A phenylalanine sits on a strand near a cluster of acidic side chains in [Ribosomal protein bS18]-alanine N-acetyltransferase from Oceanospirillales, the target of this 91-residue minibinder. No binder here was made or assayed; all structures and binding effects were computed.

Target sequence: MPIRLMQEEDLAAVMINENAAYDFPWSSSIMASNQKRHYCVVFEAAADSENAGEVLGHAILSTVVDEASVLNIAVSPKAQRQRVGYQLMDDILQYAGSRNCIEVFLEVRESNRPAFTMYHQFGFNEVGVRNNYYPSHQGRENAILLACYL

Starting binder: MDKAQAERLARRLMRELGVDVSAFRLAAVEVAEIGDEVQIFLKFERKSDPDLQVRIRILPEEGGYLLIVFLVDKAARKTEPAQRFYEESEV

This is the structural model for those sequences.
């Protein structure tokens, strides 16, 4: 399987992917802290591919009580057409189910329309807004809170 | 904010929303490091039917806290859209 648990040794590669995927990435210290506390996975490129051994995506899921939250999900720009985001989401939702979570939450930039399409396909629906939550080049942007019942 | 403070704030909010707080018990309270912030999760279960729940997340926000309230019916597999409330920190 191309998805495996993130190890401490992966953090450098994860940060390369994080910085490539986001204008406002997590810091390496925030990533390291969350790797120790939550369910964290990487999508590793196939051994027979052009990007063999590279981290093409990562995802971080918290579980607290019987609720789960997708804290970070990032796909390398190099990994288009490989359904990396879908596979990561499927893995972390299966994990949340295995932990007997009843719901999964995530936050997404209001402007990120392609992400809404994928999340709706997984059954996520809008349940709230955090005003001016995300930094942006033009100030701050709202986060849309989405939830999926498991 | 510690768990006891979180519980007091959550119960006050429930009363302000018209919830009969005495009909619910606090079933869980957890403090978790989420990304770069600390969030608090509370689960209240109705005493007469534990599948009917009030769930509250308390998140840091500029100048105070954001409280997000979910009404959950586990038996029906339904969660109503969240209600949002802002609480200013005491200076």

Each variant was built from, and compared with, the best binder so far, called the incumbent.

In this model, changing glutamate 33 to asparagine, on the binder's first strand, appeared to leave binding no better or worse. The salt bridge to target Arg37 vanished, while packing there and a backbone hydrogen bond to target His38 survived. The charge seemed dispensable, and the starting binder stayed.

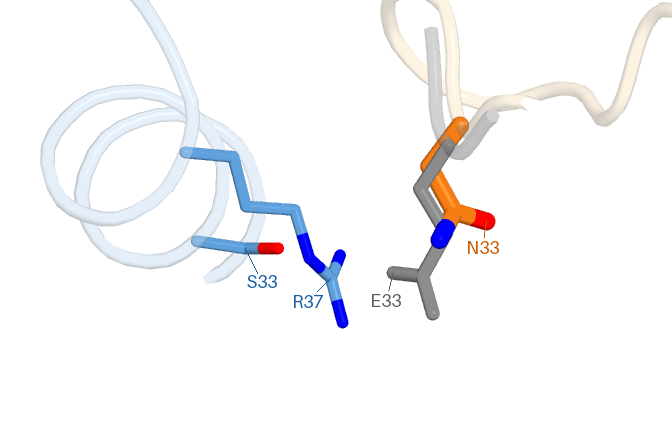
Glutamate 33 to asparagine beside target Ser33 and Arg37, with the old side chain gray, the new one orange and target residues blue. These views use one predicted model apiece and draw its polar contacts as dashes; the text follows the consensus of the predictions, so the two can differ.

The binder's second strand was changed by taking glutamate 37 to aspartate, and what followed for predicted binding was impairment. The shorter acid still paired with target Arg130, so that contact did not explain the decline. The change was dropped.

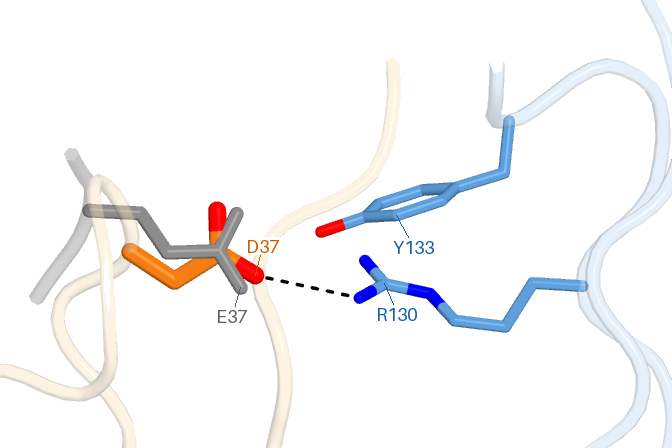
Glutamate 37 to aspartate, with target Arg130 and Tyr133.

For isoleucine 34 to leucine, on the first strand, the direction of predicted binding was sharply upward. Either side chain packed against target Leu71, but binder Phe41 now also reached target Glu67. Leucine branches farther from the backbone and may have seated the binder better, even though binder Glu37 now lay near the like-charged target Glu107. This became the incumbent.

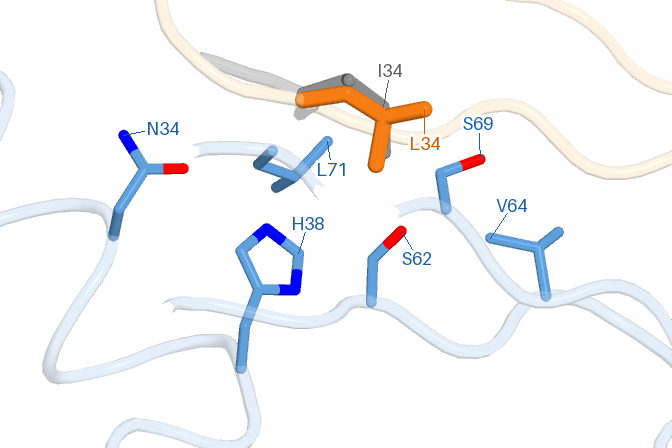
Isoleucine 34 to leucine amid target Asn34, His38, Ser62, Val64, Ser69 and Leu71.

Arginine 57 to isoleucine with phenylalanine 70 to lysine, on the third and fourth strands, likely disfavored complex formation severely. Both positions still touched target Phe105, but isoleucine gave up the arginine's salt bridge to target Glu67 and hydrogen bond to Ser69. The lysine's new bridges to target Glu67 and Glu103 apparently could not compensate. Neither change could be blamed alone, and neither was kept.

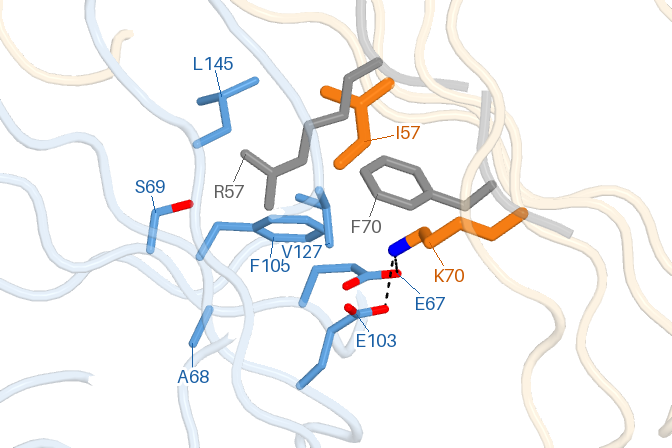
Arginine 57 to isoleucine and phenylalanine 70 to lysine, near target Glu67, Ser69, Glu103 and Phe105.

The arginine 57 to proline variant was predicted to bind far worse and was discarded. No reliable bound arrangement emerged. Proline cannot supply arginine's charge or hydrogen bonds, and it may also have distorted the strand.

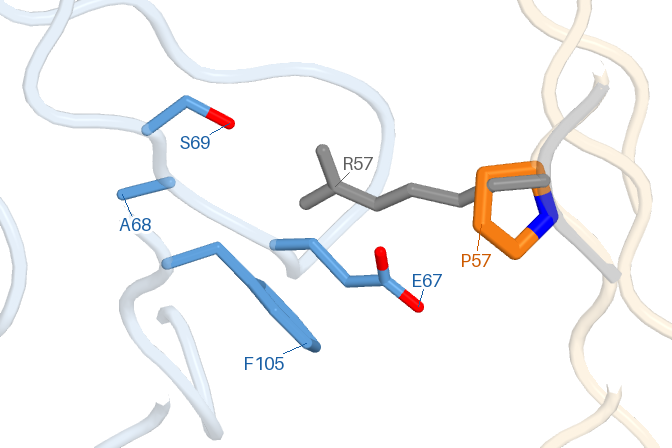
Arginine 57 to proline, overlaid on the earlier pose beside target Glu67, Ser69 and Phe105.

When it came to glutamate 37 to arginine, predicted binding stayed about where it was. The arginine merely grazed target Tyr133, shedding both the attraction to target Arg130 and the repulsion from Glu107. These may have offset each other, and binder Lys43 and Arg57 also gained polar contacts. The incumbent held.

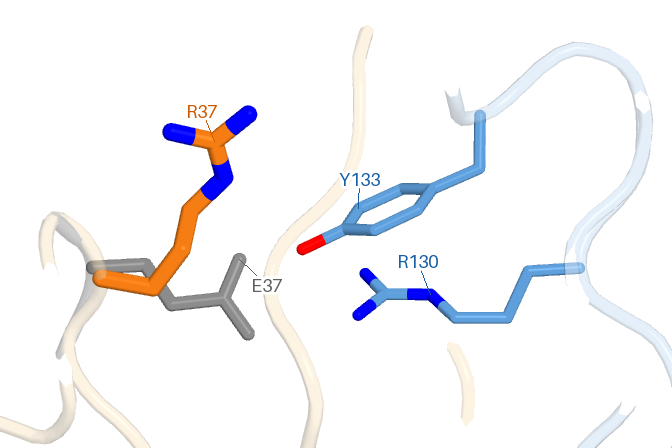
Glutamate 37 to arginine, with target Arg130 and Tyr133.

In this model, arginine 57 to glutamate appeared to leave the binder much worse at binding, and it was rejected. The complex could not be placed with confidence. An acid would have faced target Glu67, plausibly turning attraction into repulsion.

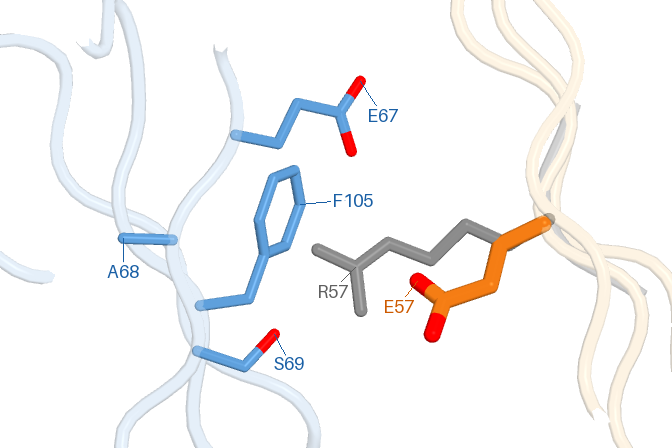
Arginine 57 to glutamate, overlaid on the earlier pose beside target Glu67, Ser69 and Phe105.

Changing isoleucine 68 to valine, on the fourth strand, was followed by enhancement of predicted binding. Packing against target Leu145 dwindled to a light touch, while binder Arg57 gained a hydrogen bond to the backbone of target Ala68. The smaller side chain perhaps let the surfaces settle together. Valine joined the incumbent.

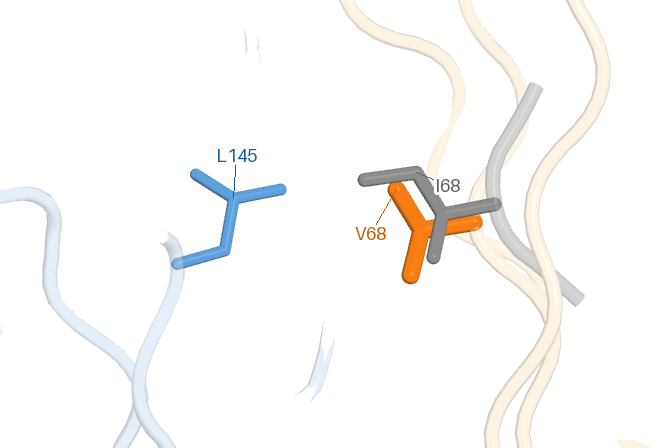
Isoleucine 68 to valine beside target Leu145.

For glycine 35 to aspartate, in a loop, with arginine 55 to glutamine, on the third strand, predicted binding headed downward. The aspartate lost glycine's backbone hydrogen bond to target Asn34 and brought negative charge near target Glu107, while nearby binder Glu33 and Asp36 lost contacts too. The glutamine surrendered salt bridges to target Asp66 and Glu67 with little packing in return. Either change could have been responsible, and both were dropped.

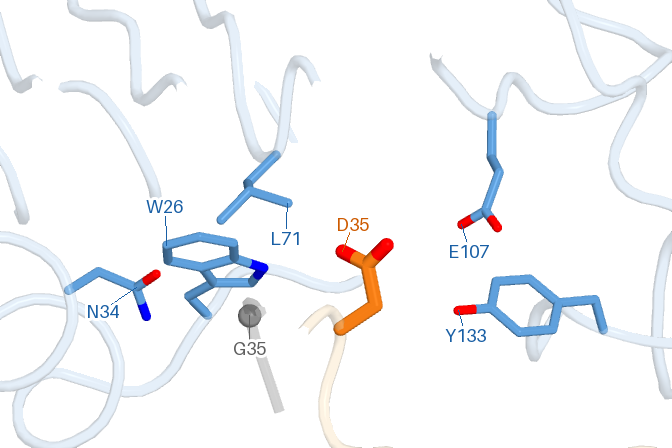
Glycine 35 to aspartate, with target Trp26, Asn34, Leu71, Glu107 and Tyr133.

Arginine 57 to tryptophan with proline 60 to tyrosine, both on the third strand, likely disfavored complex formation strongly. No convincing complex was found, and the pair was abandoned. Losing the arginine's polar network may have sufficed, though the proline's backbone had also hydrogen-bonded to target Arg130.

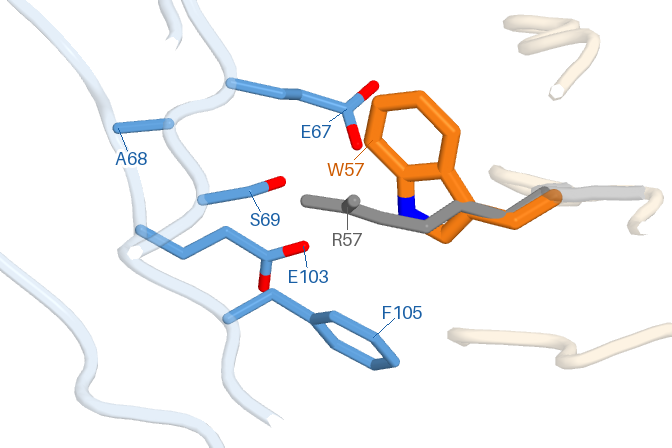
Arginine 57 to tryptophan, overlaid on the earlier pose near target Glu67, Ser69, Glu103 and Phe105.

The variant combining arginine 57 to valine with arginine 77 to isoleucine, the latter on the fifth strand, was predicted to bind far worse and was set aside. Its placement was again uncertain. Binder Arg77 had rested against target Tyr149, but earlier results made the loss of Arg57 the likelier cause.

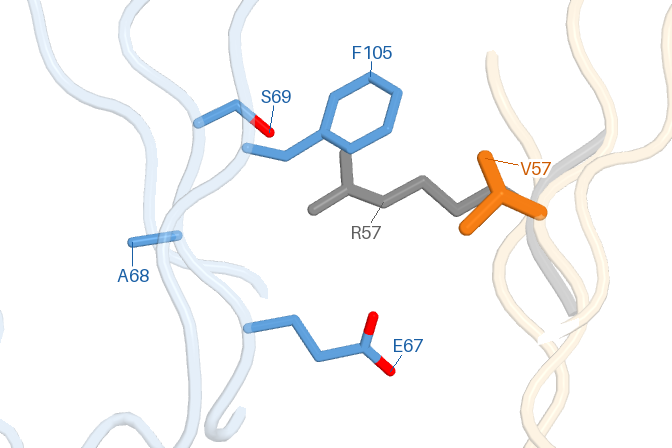
Arginine 57 to valine, overlaid on the earlier pose beside target Glu67, Ser69 and Phe105.

When it came to alanine 32 to phenylalanine, on the first strand, predicted binding got much worse. The ring packed against target Val64, which alanine had only brushed, but binder Phe41 lost its hold on that valine, and binder Gly35 and Asp36 came away from target Asn34 and Ile30. The bulk probably displaced its neighbors, and alanine stayed.

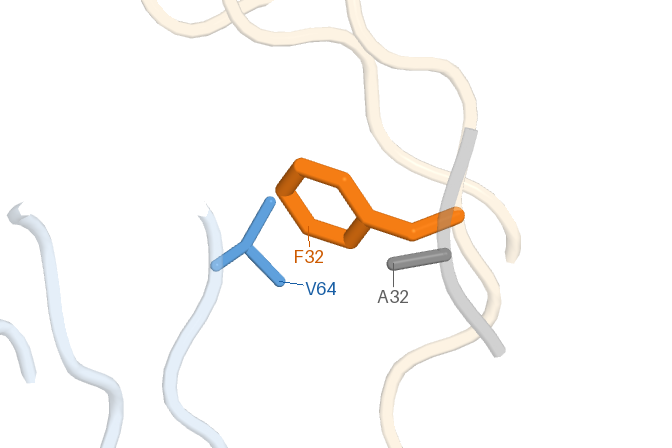
Alanine 32 to phenylalanine beside target Val64.

In this model, arginine 55 to phenylalanine with isoleucine 58 to valine, both on the third strand, appeared to leave the binder better at binding. The ring traded salt bridges for packing against target Asp66, Glu67 and Ile102, and binder Ala28, Ala32 and Lys43 closed onto target Val64 or Val65. A broad nonpolar face may have suited this spot. Position 58 made no lasting target contact in either form, but an indirect contribution could not be excluded. Both changes entered the incumbent.

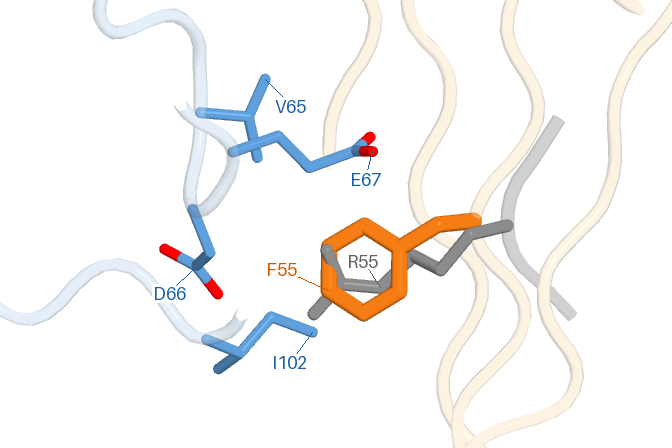
Arginine 55 to phenylalanine, with target Val65, Asp66, Glu67 and Ile102.

The fourth strand was changed by taking valine 72 to arginine, with no net effect on predicted binding. The arginine kept contact with target Ile102 and added salt bridges to Asp66, Glu67 and Glu103, but binder Phe41 and Phe55 lost some packing. Gains and losses may have balanced, and valine remained.

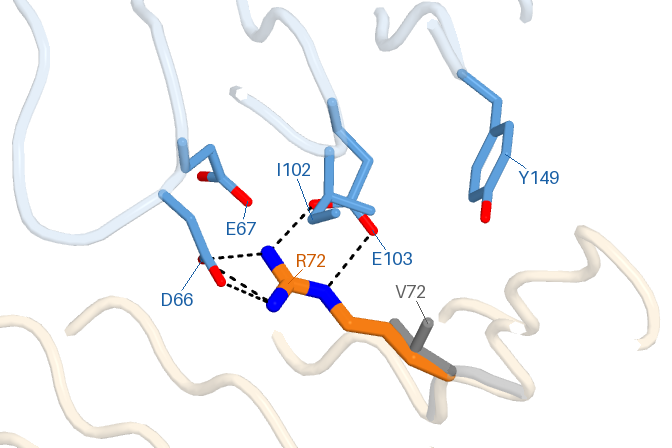
Valine 72 to arginine, near target Asp66, Glu67, Ile102 and Glu103.

For glutamate 61 to arginine, in a loop, the direction of predicted binding was downward. A salt bridge to target Arg130 gave way to glancing contact with Arg130 and Asn131, and binder Phe70 and Arg77 lost packing. This spot seemed to prefer an acid, so glutamate stayed.

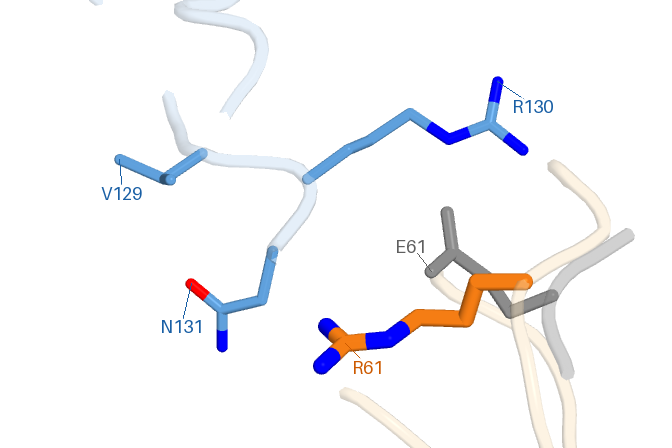
Glutamate 61 to arginine, with target Val129, Arg130 and Asn131.

Lysine 43 to aspartate, on the second strand, likely disfavored complex formation heavily and was rejected. No dependable pose remained. The lysine had lain against target Val65 and paired with Asp66, whereas a short acid would offer less packing and probably repel that aspartate.

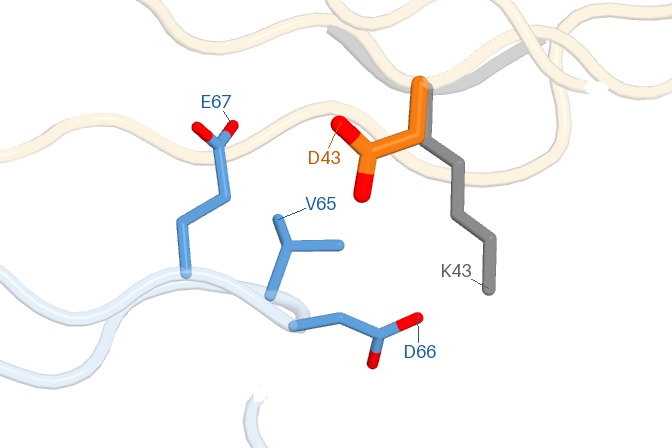
Lysine 43 to aspartate, overlaid on the earlier pose beside target Val65, Asp66 and Glu67.

The glutamate 30 to arginine variant, altered on the first strand, was predicted to bind about as well. Either side chain lay against target Val64 and Val65, suggesting that the hydrocarbon stem mattered more than the charged tip. The incumbent stood.

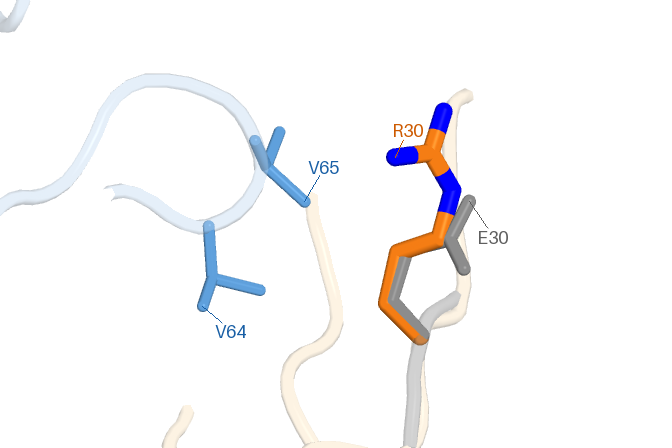
Glutamate 30 to arginine beside target Val64 and Val65.

When it came to phenylalanine 70 to leucine, predicted binding stayed roughly level. Leucine kept the packing on target Glu103 and Val127 but no longer reached Phe105 or Ala147. The aromatic ring seemed optional, though it was retained.

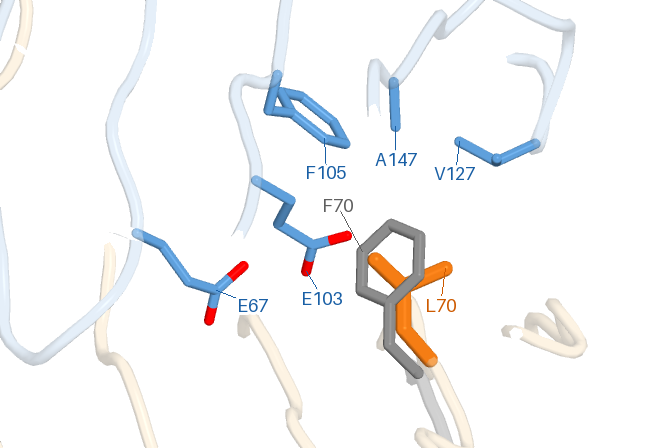
Phenylalanine 70 to leucine, near target Glu103, Phe105, Val127 and Ala147.

The best design overall carried isoleucine 34 to leucine, arginine 55 to phenylalanine, isoleucine 58 to valine and isoleucine 68 to valine. It was predicted to bind far better than the starting binder, with a confidently modelled interface.

Final binder: MDKAQAERLARRLMRELGVDVSAFRLAAVEVAELGDEVQIFLKFERKSDPDLQVFIRVLPEEGGYLLVVFLVDKAARKTEPAQRFYEESEV

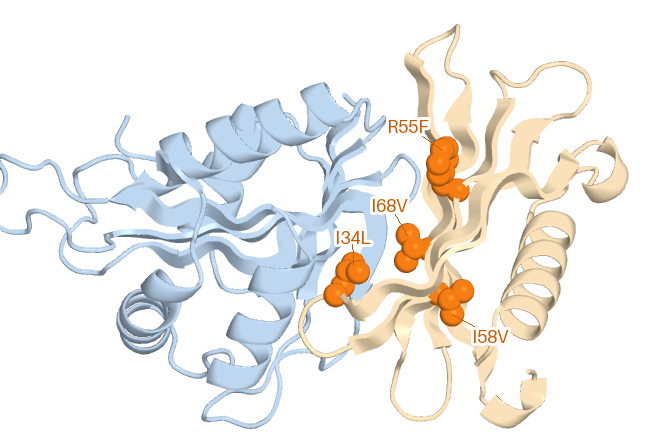
The final complex, with the target pale blue, the binder pale orange and side chains that differ from the start as orange spheres.

Above all, the predictions favored binder Arg57, which engaged target Glu67, Ala68, Ser69 and Phe105; every variant lacking it fared far worse. They also favored a positive side chain at binder position 43 facing target Asp66, and an acid at 61 facing target Arg130. For packing, they preferred binder Leu34 against target Ser62 and Leu71, a modest valine at 68, and Phe55 over target Asp66, Glu67 and Ile102, although that ring was tried only alongside Val58. Binder positions 30, 33, 70 and 72 allowed some latitude, and 37 accepted arginine but not aspartate.

The predictions argued against bulk at binder position 32, against reversing the charges at 43, 57 or 61, and, less certainly, against an acid at 35. Extra salt bridges alone brought no predicted gain, and the favored changes were those accompanied by a closer fit of other binder residues.